Side-chain swaps in a minibinder against a Vibrio PTS subunit IIA

The target was the PTS sugar transporter subunit IIA from Vibrio.

Target sequence: MMGEYQTKQGVLVEIFQGQVRIAMGGLVVTDKVENIHAITINALDGSSSFYLAVDDSNALLFVEDLAELEAVAQVLGIEVEKG

Starting binder sequence: SKYILEILFKGKDKENKPIELVLVLNKDGEAAINIFFEEDGEPKVEIEKFTAKDKKEAIDKFIEVASEYLSKESFDKEVKLIKKKYL

Modelled complex:
């Protein structure tokens, strides 16, 4: 299965046969789709930020808003985790 | 997710530009500080990996790193809130 999503800020997410490649500002990370997590993290002031978390690198890739996080999660076939 | 600790600092850097720092720690003591900023209109991330024996050690390192990136106003605000919640 193949898919892709590009955020408004140009973060590119690609999936091919269960392998995921994410490119953000010159950083490229890859992992198996089962090691990718769509997460929200609440700031101490109560606002939220949205990320793709990559297990093998402990990398977080910023996603601008929840709608984009949900869209990329759908492309990857994963659910957004509640924070 | 496998993280036992997730802490987000949001604020301004020393040039008064938006910046976010995220501490993550898993149950195996593997930690990372992800630093999100913008350079020439492009999103960038820097990652500092380290080990920590517990949440306090991870938080202490996070505060140390944050002092290098955040403006004084942002740093003081976030440290006050983190100390209230965790210390």
């Amino acid at each position: 299965m193949m898919g892709e999503y590009q955020t408004k800020q140009g973060v590119l997410v690609e999936i091919f046969q269960g392998q995921v490649r994410i490119a953000m500002g010159g950083l490229v990370v890859t992992d198996k789709v089962e090691n990718i997590h769509a997460i929200t993290i609440n700031a101490l002031d109560g606002s939220s930020s949205f990320y793709l978390a990559v297990d093998d690198s402990n990398a977080l890739l910023f996603v601008e808003d929840l709608a984009e996080l949900e869209a990329v999660a759908q492309v990857l076939g994963i659910e957004v985790e509640k924070g | 997710s496998k993280y036992i600790l997730e802490i987000l600092f949001k604020g301004k850097d020393k040039e008064n530009k938006p910046i976010e720092l995220v501490l993550v720690l898993n149950k195996d003591g593997e930690a990372a500080i992800n630093i999100f900023f913008e350079e020439d209109g492009e999103p960038k991330v820097e990652i500092e990996k380290f080990t920590a024996k517990d949440k306090k050690e991870a938080i202490d390192k996070f505060i140390e790193v944050a002092s290098e990136y955040l403006s004084k106003e942002s740093f003081d605000k976030e440290v006050k809130l983190i100390k209230k919640k965790y210390l």

All structures and outcomes below were predicted by computation at the binding interface, and none was measured.

1. Our calculations indicated that E6D/F9H/N34L strongly disfavored complex formation relative to the parent, meaning the best design so far, here the starting binder. In the parent, Glu6 lay against target Ile41 and Phe9 against target Leu44, while Asn34 hydrogen-bonded to the target backbone at Asn58 and Leu60. A leucine side chain cannot form such bonds, but the variant could not be placed reliably on the target, so the cause remained uncertain.

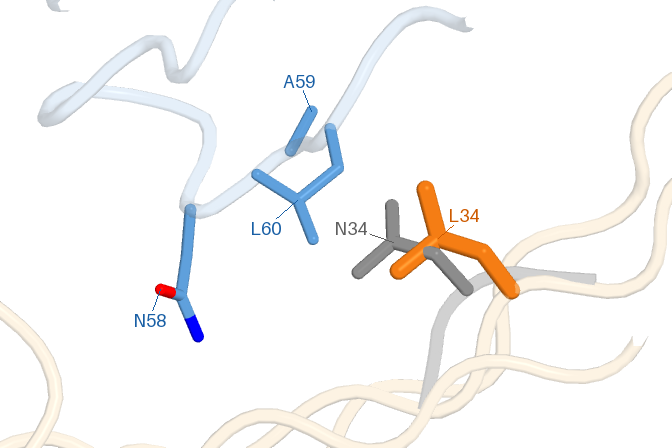
N34L near target Asn58, Ala59 and Leu60, with the old side chain in gray, the new one in orange and target residues in blue. Here and below, any dashes link polar atoms that lie close in one sampled model; only those that persist from model to model count as bonds in the text.

2. If K2R/E30I/V45A/F75L was made, the binder was predicted to bind about equally well. In the N-terminal loop, Arg2 kept the salt bridge that lysine had made with target Asp55 and also reached target His37 and Glu81. Ala45 still met target Leu27 and added Met24, while positions 30 and 75 contributed little. Lost contacts from binder Ser1 and Phe9 may have offset the gains. The parent was kept.

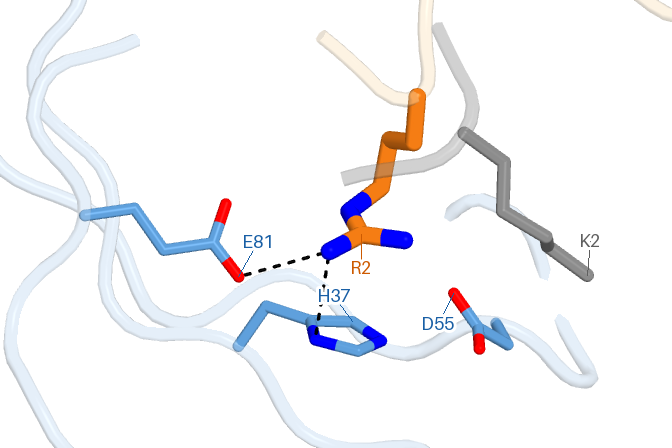
K2R with target His37, Asp55 and Glu81.

3. When K2R/E20H/K49Q was introduced, the modelled complex was tighter. Arg2 bridged to target Asp55 and leaned on His37. On the binder's second strand, His20 gave up the glutamate's hydrogen bond to target Ser49, kept the one to Tyr51, and rested against both Tyr51 and Phe62. A polar ring plausibly suited this aromatic patch better than a carboxylate, although no swap was tested alone. Gln49 preserved the bond to the backbone of target Ser57. This variant became the parent.

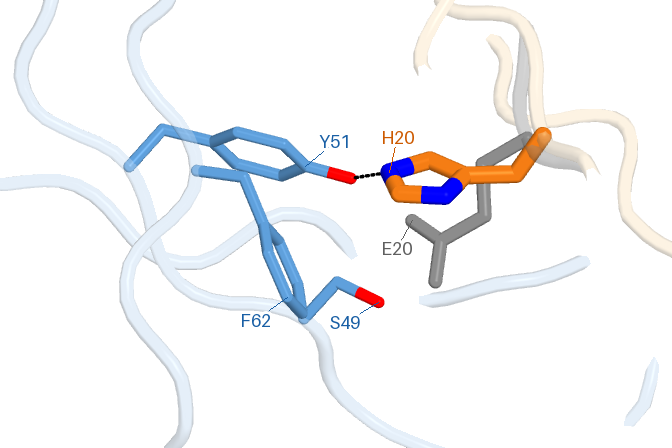
E20H with target Ser49, Tyr51 and Phe62.

4. Predicted binding strength for the I47L/L81K variant seemed level with that of the parent, which was retained. Leu47, on the fourth strand, covered target Ala59 as isoleucine had. Lys81, on the second helix, still touched target Leu44, presumably through the hydrocarbon part of its side chain. Binder Phe9 lost its contact with Leu44 at no evident net cost.

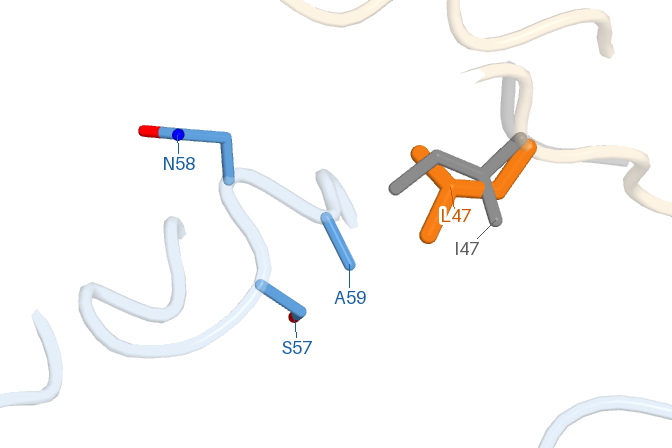
I47L with target Ser57, Asn58 and Ala59.

5. The calculations indicated that E6T/K44M favored complex formation. Thr6, on the first strand, still lay against target Ile41, and Met44, on the fourth, against target Gly25. Both swaps removed a charge from a nonpolar contact, which may have lowered the cost of burial, and threonine is well suited to a strand. Binder Val24 also gained contacts with target Asn58 and Leu60. Both swaps were carried forward.

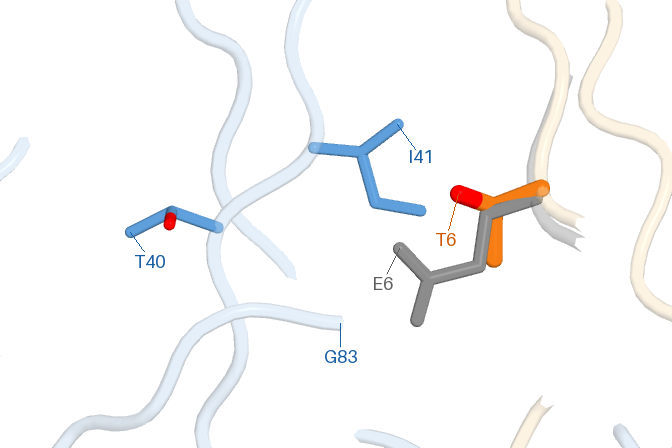
E6T with target Thr40, Ile41 and Gly83.

6. With S1G/L81A, the binder was expected to bind worse, and the parent stood. Ser1 had only grazed target Lys82 and Gly83, and glycine only grazed Glu81. Ala81 remained in contact with target Leu44. The contacts therefore gave no clear explanation, although a more flexible terminus or a smaller surface against Leu44 could have contributed.

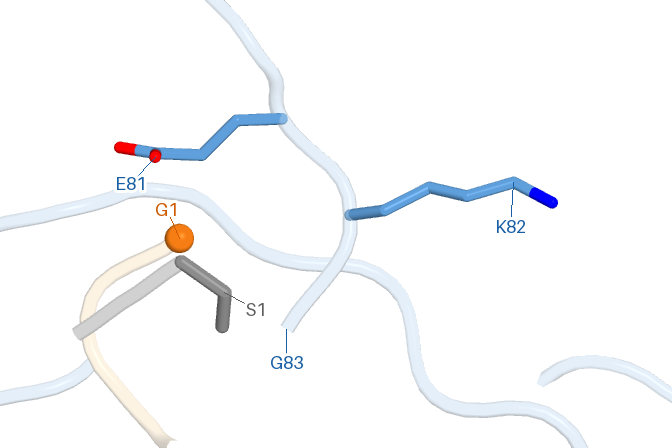
S1G with target Glu81, Lys82 and Gly83.

7. When L8A/E38K/P43L/I47L was introduced, the predicted complex was tighter. Ala8 kept the contact with target Ala43 and gained a backbone hydrogen bond with target Leu44, which binder Ile7 now touched too. Leu43 stayed against target Gln9 and, like binder Val45, formed a backbone bond with target Gly25. The smaller alanine may have let the first strand approach more closely, while replacing proline freed a backbone NH on the fourth. Lys38 only brushed target Gln9, Leu47 stayed on target Ala59, and a salt bridge from binder Lys10 to target Asp45 was lost. All four swaps entered the parent.

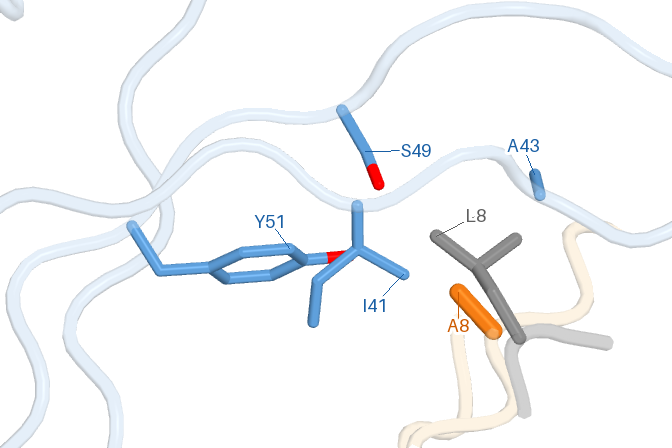
L8A with target Ile41, Ala43, Ser49 and Tyr51.

8. Computed binding strength for the E30N/E78A variant seemed higher than for the parent, which it replaced. Before and after, position 30 lay only at the fringe of target Asn58 and position 78 at the fringe of target Leu44. The changes appeared elsewhere: binder Arg2 formed a backbone hydrogen bond with the target's final residue, Gly83, and both Arg2 and Tyr3 settled against it, with Tyr3 leaving target Ala53. Removing two negative charges may have eased the approach to this acidic target.

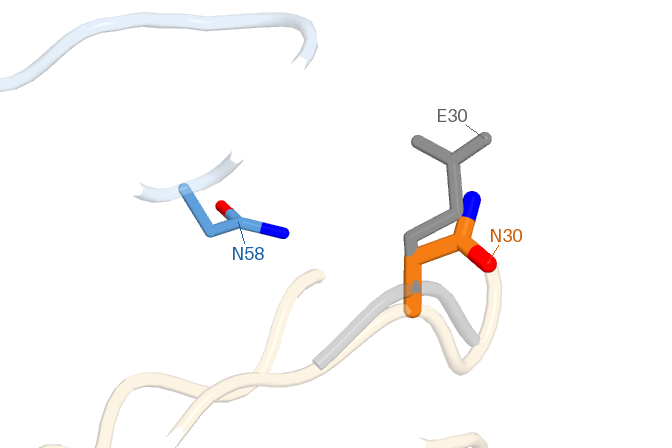
E30N with target Asn58.

9. Our calculations indicated that E42M/L43R/Q49E disfavored complex formation, so the parent was kept. All three swaps lay on the fourth strand. Met42 lost the glutamate's contact with target Gly25. Arg43 reached target Met24 and the backbone of Phe62, but gave up Gln9 and the backbone pairing with Gly25. Glu49, which normally lacks glutamine's side-chain hydrogen-bond donor, no longer bonded to the backbone of target Ser57. The strand appeared to have loosened at both ends.

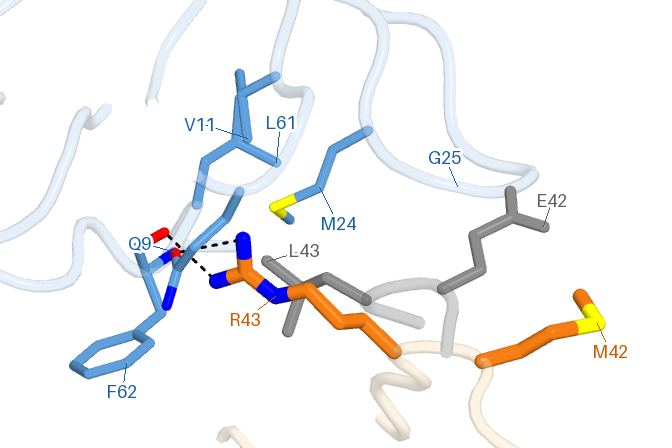
L43R and E42M with target Gln9, Met24, Gly25 and Phe62.

10. If L47M/L81V was made, the binder was predicted to bind about as well as the parent, which remained in place. Met47 extended from target Ala59 to Ser57, and Val81 still met target Leu44. Binder Lys10 and Glu42 lost their contacts with target Phe62 and Gly25, respectively. Positions 47 and 81 thus seemed tolerant of different medium-sized hydrophobic side chains.

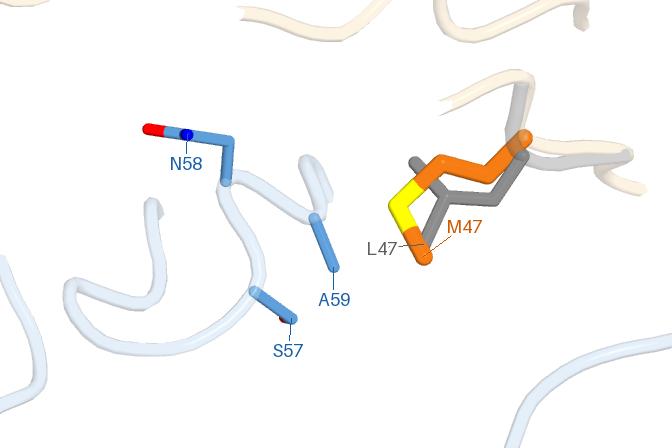
L47M with target Ser57, Asn58 and Ala59.

11. When Y3F/N34D/E42I was introduced, the modelled complex was weaker, and the swaps were dropped. Phe3 retained the tyrosine's contacts with target Ile39 and Gly83. On the third strand, Asp34 kept the hydrogen bond to the backbone of target Leu60 but lost the one to Asn58, as might be expected when an amide that both donates and accepts becomes a carboxylate. Ile42 scarcely reached target Gly25, and binder Arg2 let go of Gly83.

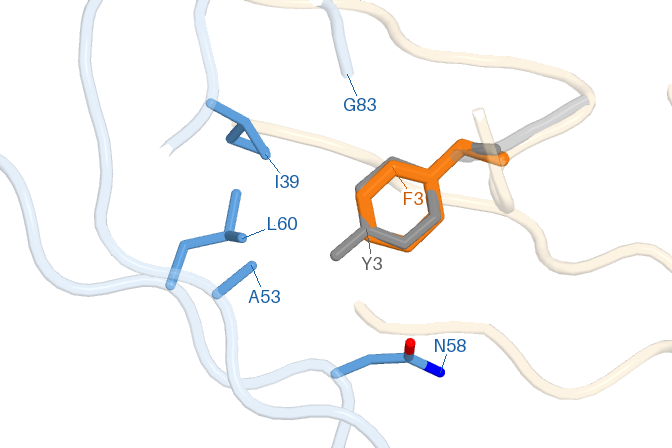
Y3F with target Ile39, Ala53 and Gly83.

12. Predicted binding strength for the T6M/N34Y/V45L variant seemed lower than for the parent, which was retained. Met6 spread beyond target Ile41 to Ile39, Tyr51 and Leu60. Tyr34 bonded to target Asn58 but no longer to the Leu60 backbone, and Leu45 kept target Met24 while losing Leu27. Binder Arg2 and Tyr3 both left target Gly83. The added bulk may have displaced neighboring contacts worth more than those it made.

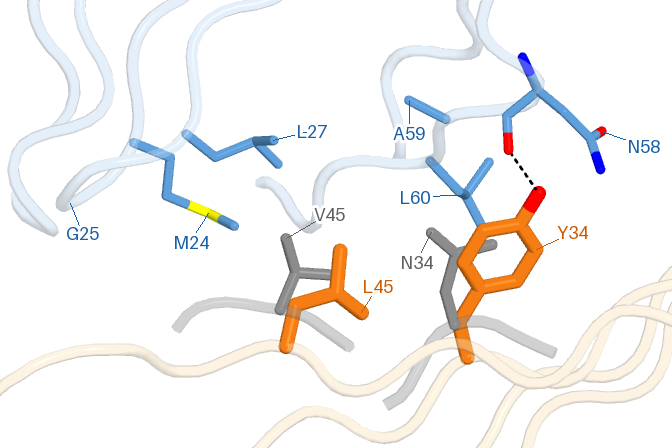
N34Y and V45L with target Met24, Leu27, Asn58 and Leu60.

13. The calculations indicated that V24H/N26S, both on the second strand, disfavored complex formation. His24 added a hydrogen bond to the backbone of target Asn58 and a contact with Leu60. The shorter Ser26, however, lost the bond that asparagine had made to Asn58. Binder Gln49 shifted from target Ser57 to Asn58, and Arg2 released target Gly83. The new contacts apparently did not repay these losses, and the parent stood.

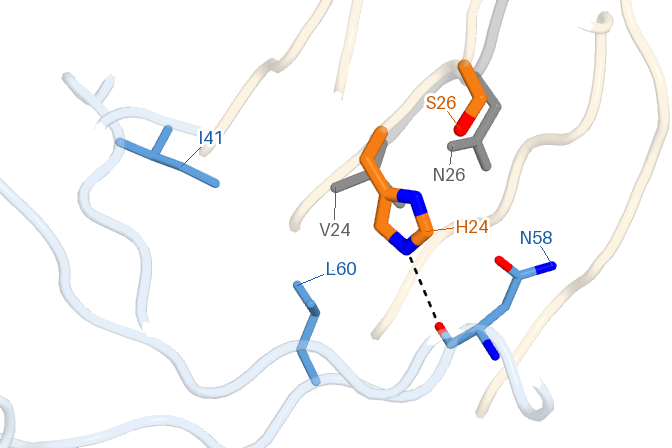
V24H and N26S with target Ile41, Asn58 and Leu60.

14. With Y3M/N34S/L81M/I82V, the binder was expected to bind much worse, and none of the swaps was kept. Met3 held target Ile39 but not Gly83, and neighboring Arg2 lost both target His37 and its backbone bond with Gly83. Ser34 bonded only to the backbone of target Leu60, probably being too short to span the site as asparagine had. Met81 and Val82 both still touched target Leu44, so suspicion fell more on the N-terminal loop and position 34.

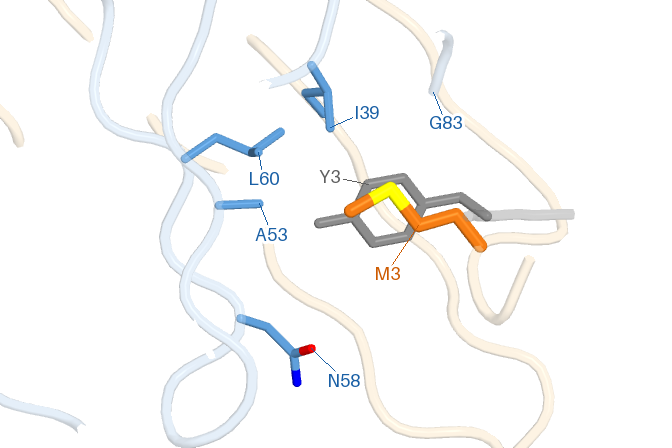
Y3M with target Ile39, Ala53 and Gly83.

15. When S1Y/R2E/V45F/Q49F was introduced, the predicted complex was far weaker. The parent's Arg2 had formed salt bridges with target Asp55 and Glu81 and hydrogen bonds with His37 and Gly83. Glu2 made no lasting contact, consistent with repulsion from that acidic site. Tyr1 lay against target His37 and Asp55, giving up the serine's bond to Gly83. Phe45 retained target Met24 and Leu27, but Phe49 lost the bond to the target Ser57 backbone. The parent was kept.

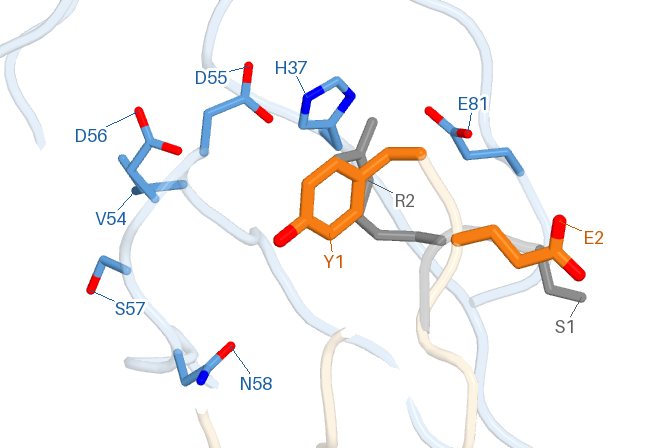
S1Y and R2E with target His37, Asp55 and Glu81, the old binder being laid onto the new pose.

16. Computed binding strength for the R2K/V45K/I82F variant seemed far lower than for the parent, which was unchanged. Lys2 engaged only target Asp55, abandoning His37, Glu81 and Gly83; a single ammonium group cannot reach as many partners as arginine's broad guanidinium. Lys45 brought a charge to a hydrophobic patch and lost target Leu27, while binder Leu43 lost its backbone bond with target Gly25. Phe82 remained against target Leu44.

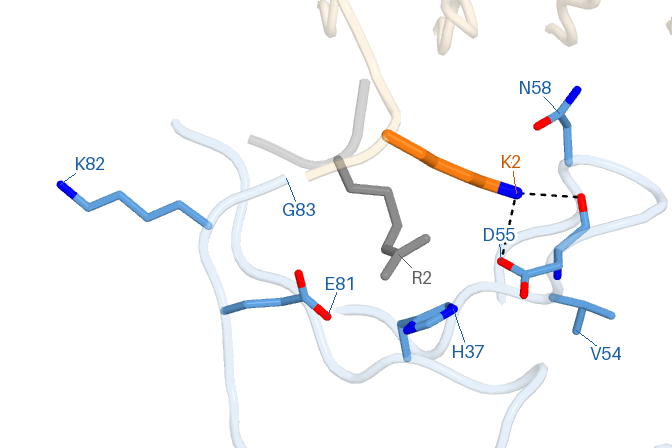
R2K with target His37, Asp55, Glu81 and Gly83.

17. Our calculations indicated that T6W/A31N/N34W strongly disfavored complex formation, and the variant was set aside. Trp6 extended from target Ile41 to Ile39, Tyr51, Leu60 and Gly83. Trp34 covered target Asn58, Ala59 and Leu60 but made neither of the asparagine's backbone hydrogen bonds. Asn31 lost the alanine's marginal contact with Asn58, and binder Arg2 lost target His37 and its bond with Gly83. As in variant 12, broader packing did not appear to compensate for lost polar contacts.

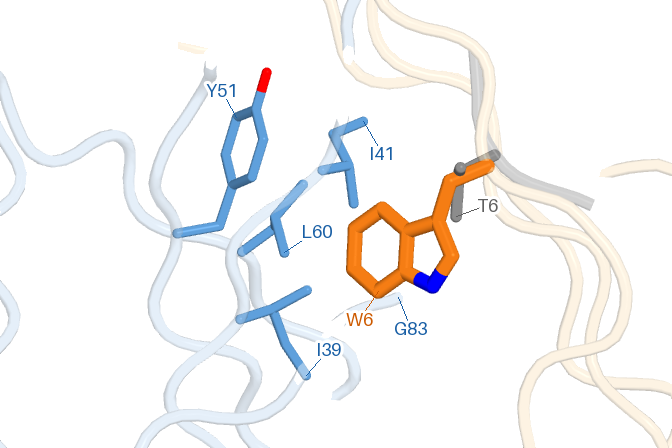
T6W with target Ile39, Ile41, Tyr51, Leu60 and Gly83.

18. If R2K/V22I/N34K was made, the binder was predicted to bind much worse than the parent, which was retained. Ile22 met target Tyr51 and Leu60 just as valine had. Lys2 kept only the salt bridge to target Asp55, and binder Tyr3 slipped off target Ile39 and Gly83. Lys34 lay over target Ala59 and Leu60 without bonding to the backbone. The two lysines, each thinning a polar network, were the likelier causes.

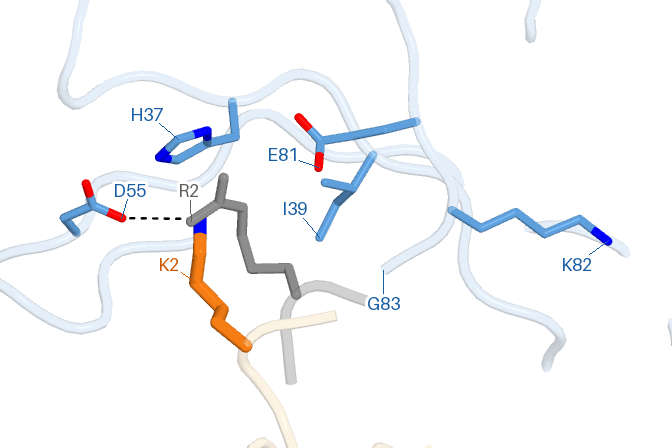
R2K with target His37, Asp55, Glu81 and Gly83.

19. When R2E/N26D/A31V was introduced, the modelled complex was far weaker, and the parent was kept. Glu2 again had no stable partner, and binder Tyr3 moved off target Gly83 and onto Ala53. Asp26 preserved the hydrogen bond to target Asn58, and Val31 lost only a glancing contact with that residue. The charge reversal at position 2 was the most plausible cause, though it was not isolated.

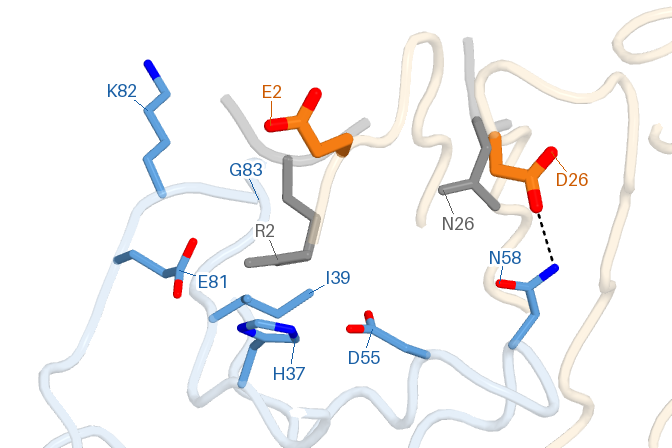
R2E and N26D with target His37, Asp55, Asn58 and Glu81.

The best design overall was variant 8, which carried K2R/E6T/L8A/E20H/E30N/E38K/P43L/K44M/I47L/K49Q/E78A. It was predicted to bind far better than the starting binder, with a confidently modelled interface.

Final binder sequence: SRYILTIAFKGKDKENKPIHLVLVLNKDGNAAINIFFKEDGELMVELEQFTAKDKKEAIDKFIEVASEYLSKESFDKAVKLIKKKYL

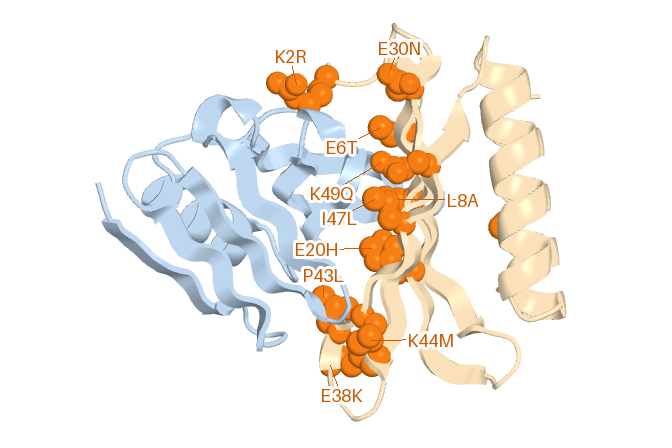
The final complex, with the target in pale blue, the binder in pale orange and side chains that differ from the start as orange spheres.

Because swaps were always made in groups, preferences at single positions remained inferences. The predictions favored two polar anchors on the binder. One was arginine at position 2, engaging target His37, Asp55, Glu81 and Gly83, with Tyr3 beside it on Ile39 and Gly83. The other was asparagine at position 34, bonding to the target backbone at Asn58 and Leu60. Binder Asn26 and Gln49 supplied nearby hydrogen bonds to target Asn58 and Ser57.

Across the target's sheet, the predictions favored compact, uncharged residues at binder positions 6 and 8, facing Ile41 and Ala43, and histidine at 20 against Tyr51 and Phe62, with binder Val22 and Phe36 covering Tyr51 and Leu60. On the binder's fourth strand they favored Leu43, whose backbone paired with target Gly25, followed by Met44 and a small hydrophobic residue at 45 against target Met24 and Leu27. Positions 47 and 81, facing target Ala59 and Leu44, accepted several medium or long side chains. The predictions weighed against glutamate or a return to lysine at position 2, every tested replacement of Asn34, bulky residues at 6 and 45, and the loss of the hydrogen-bond donor at 49.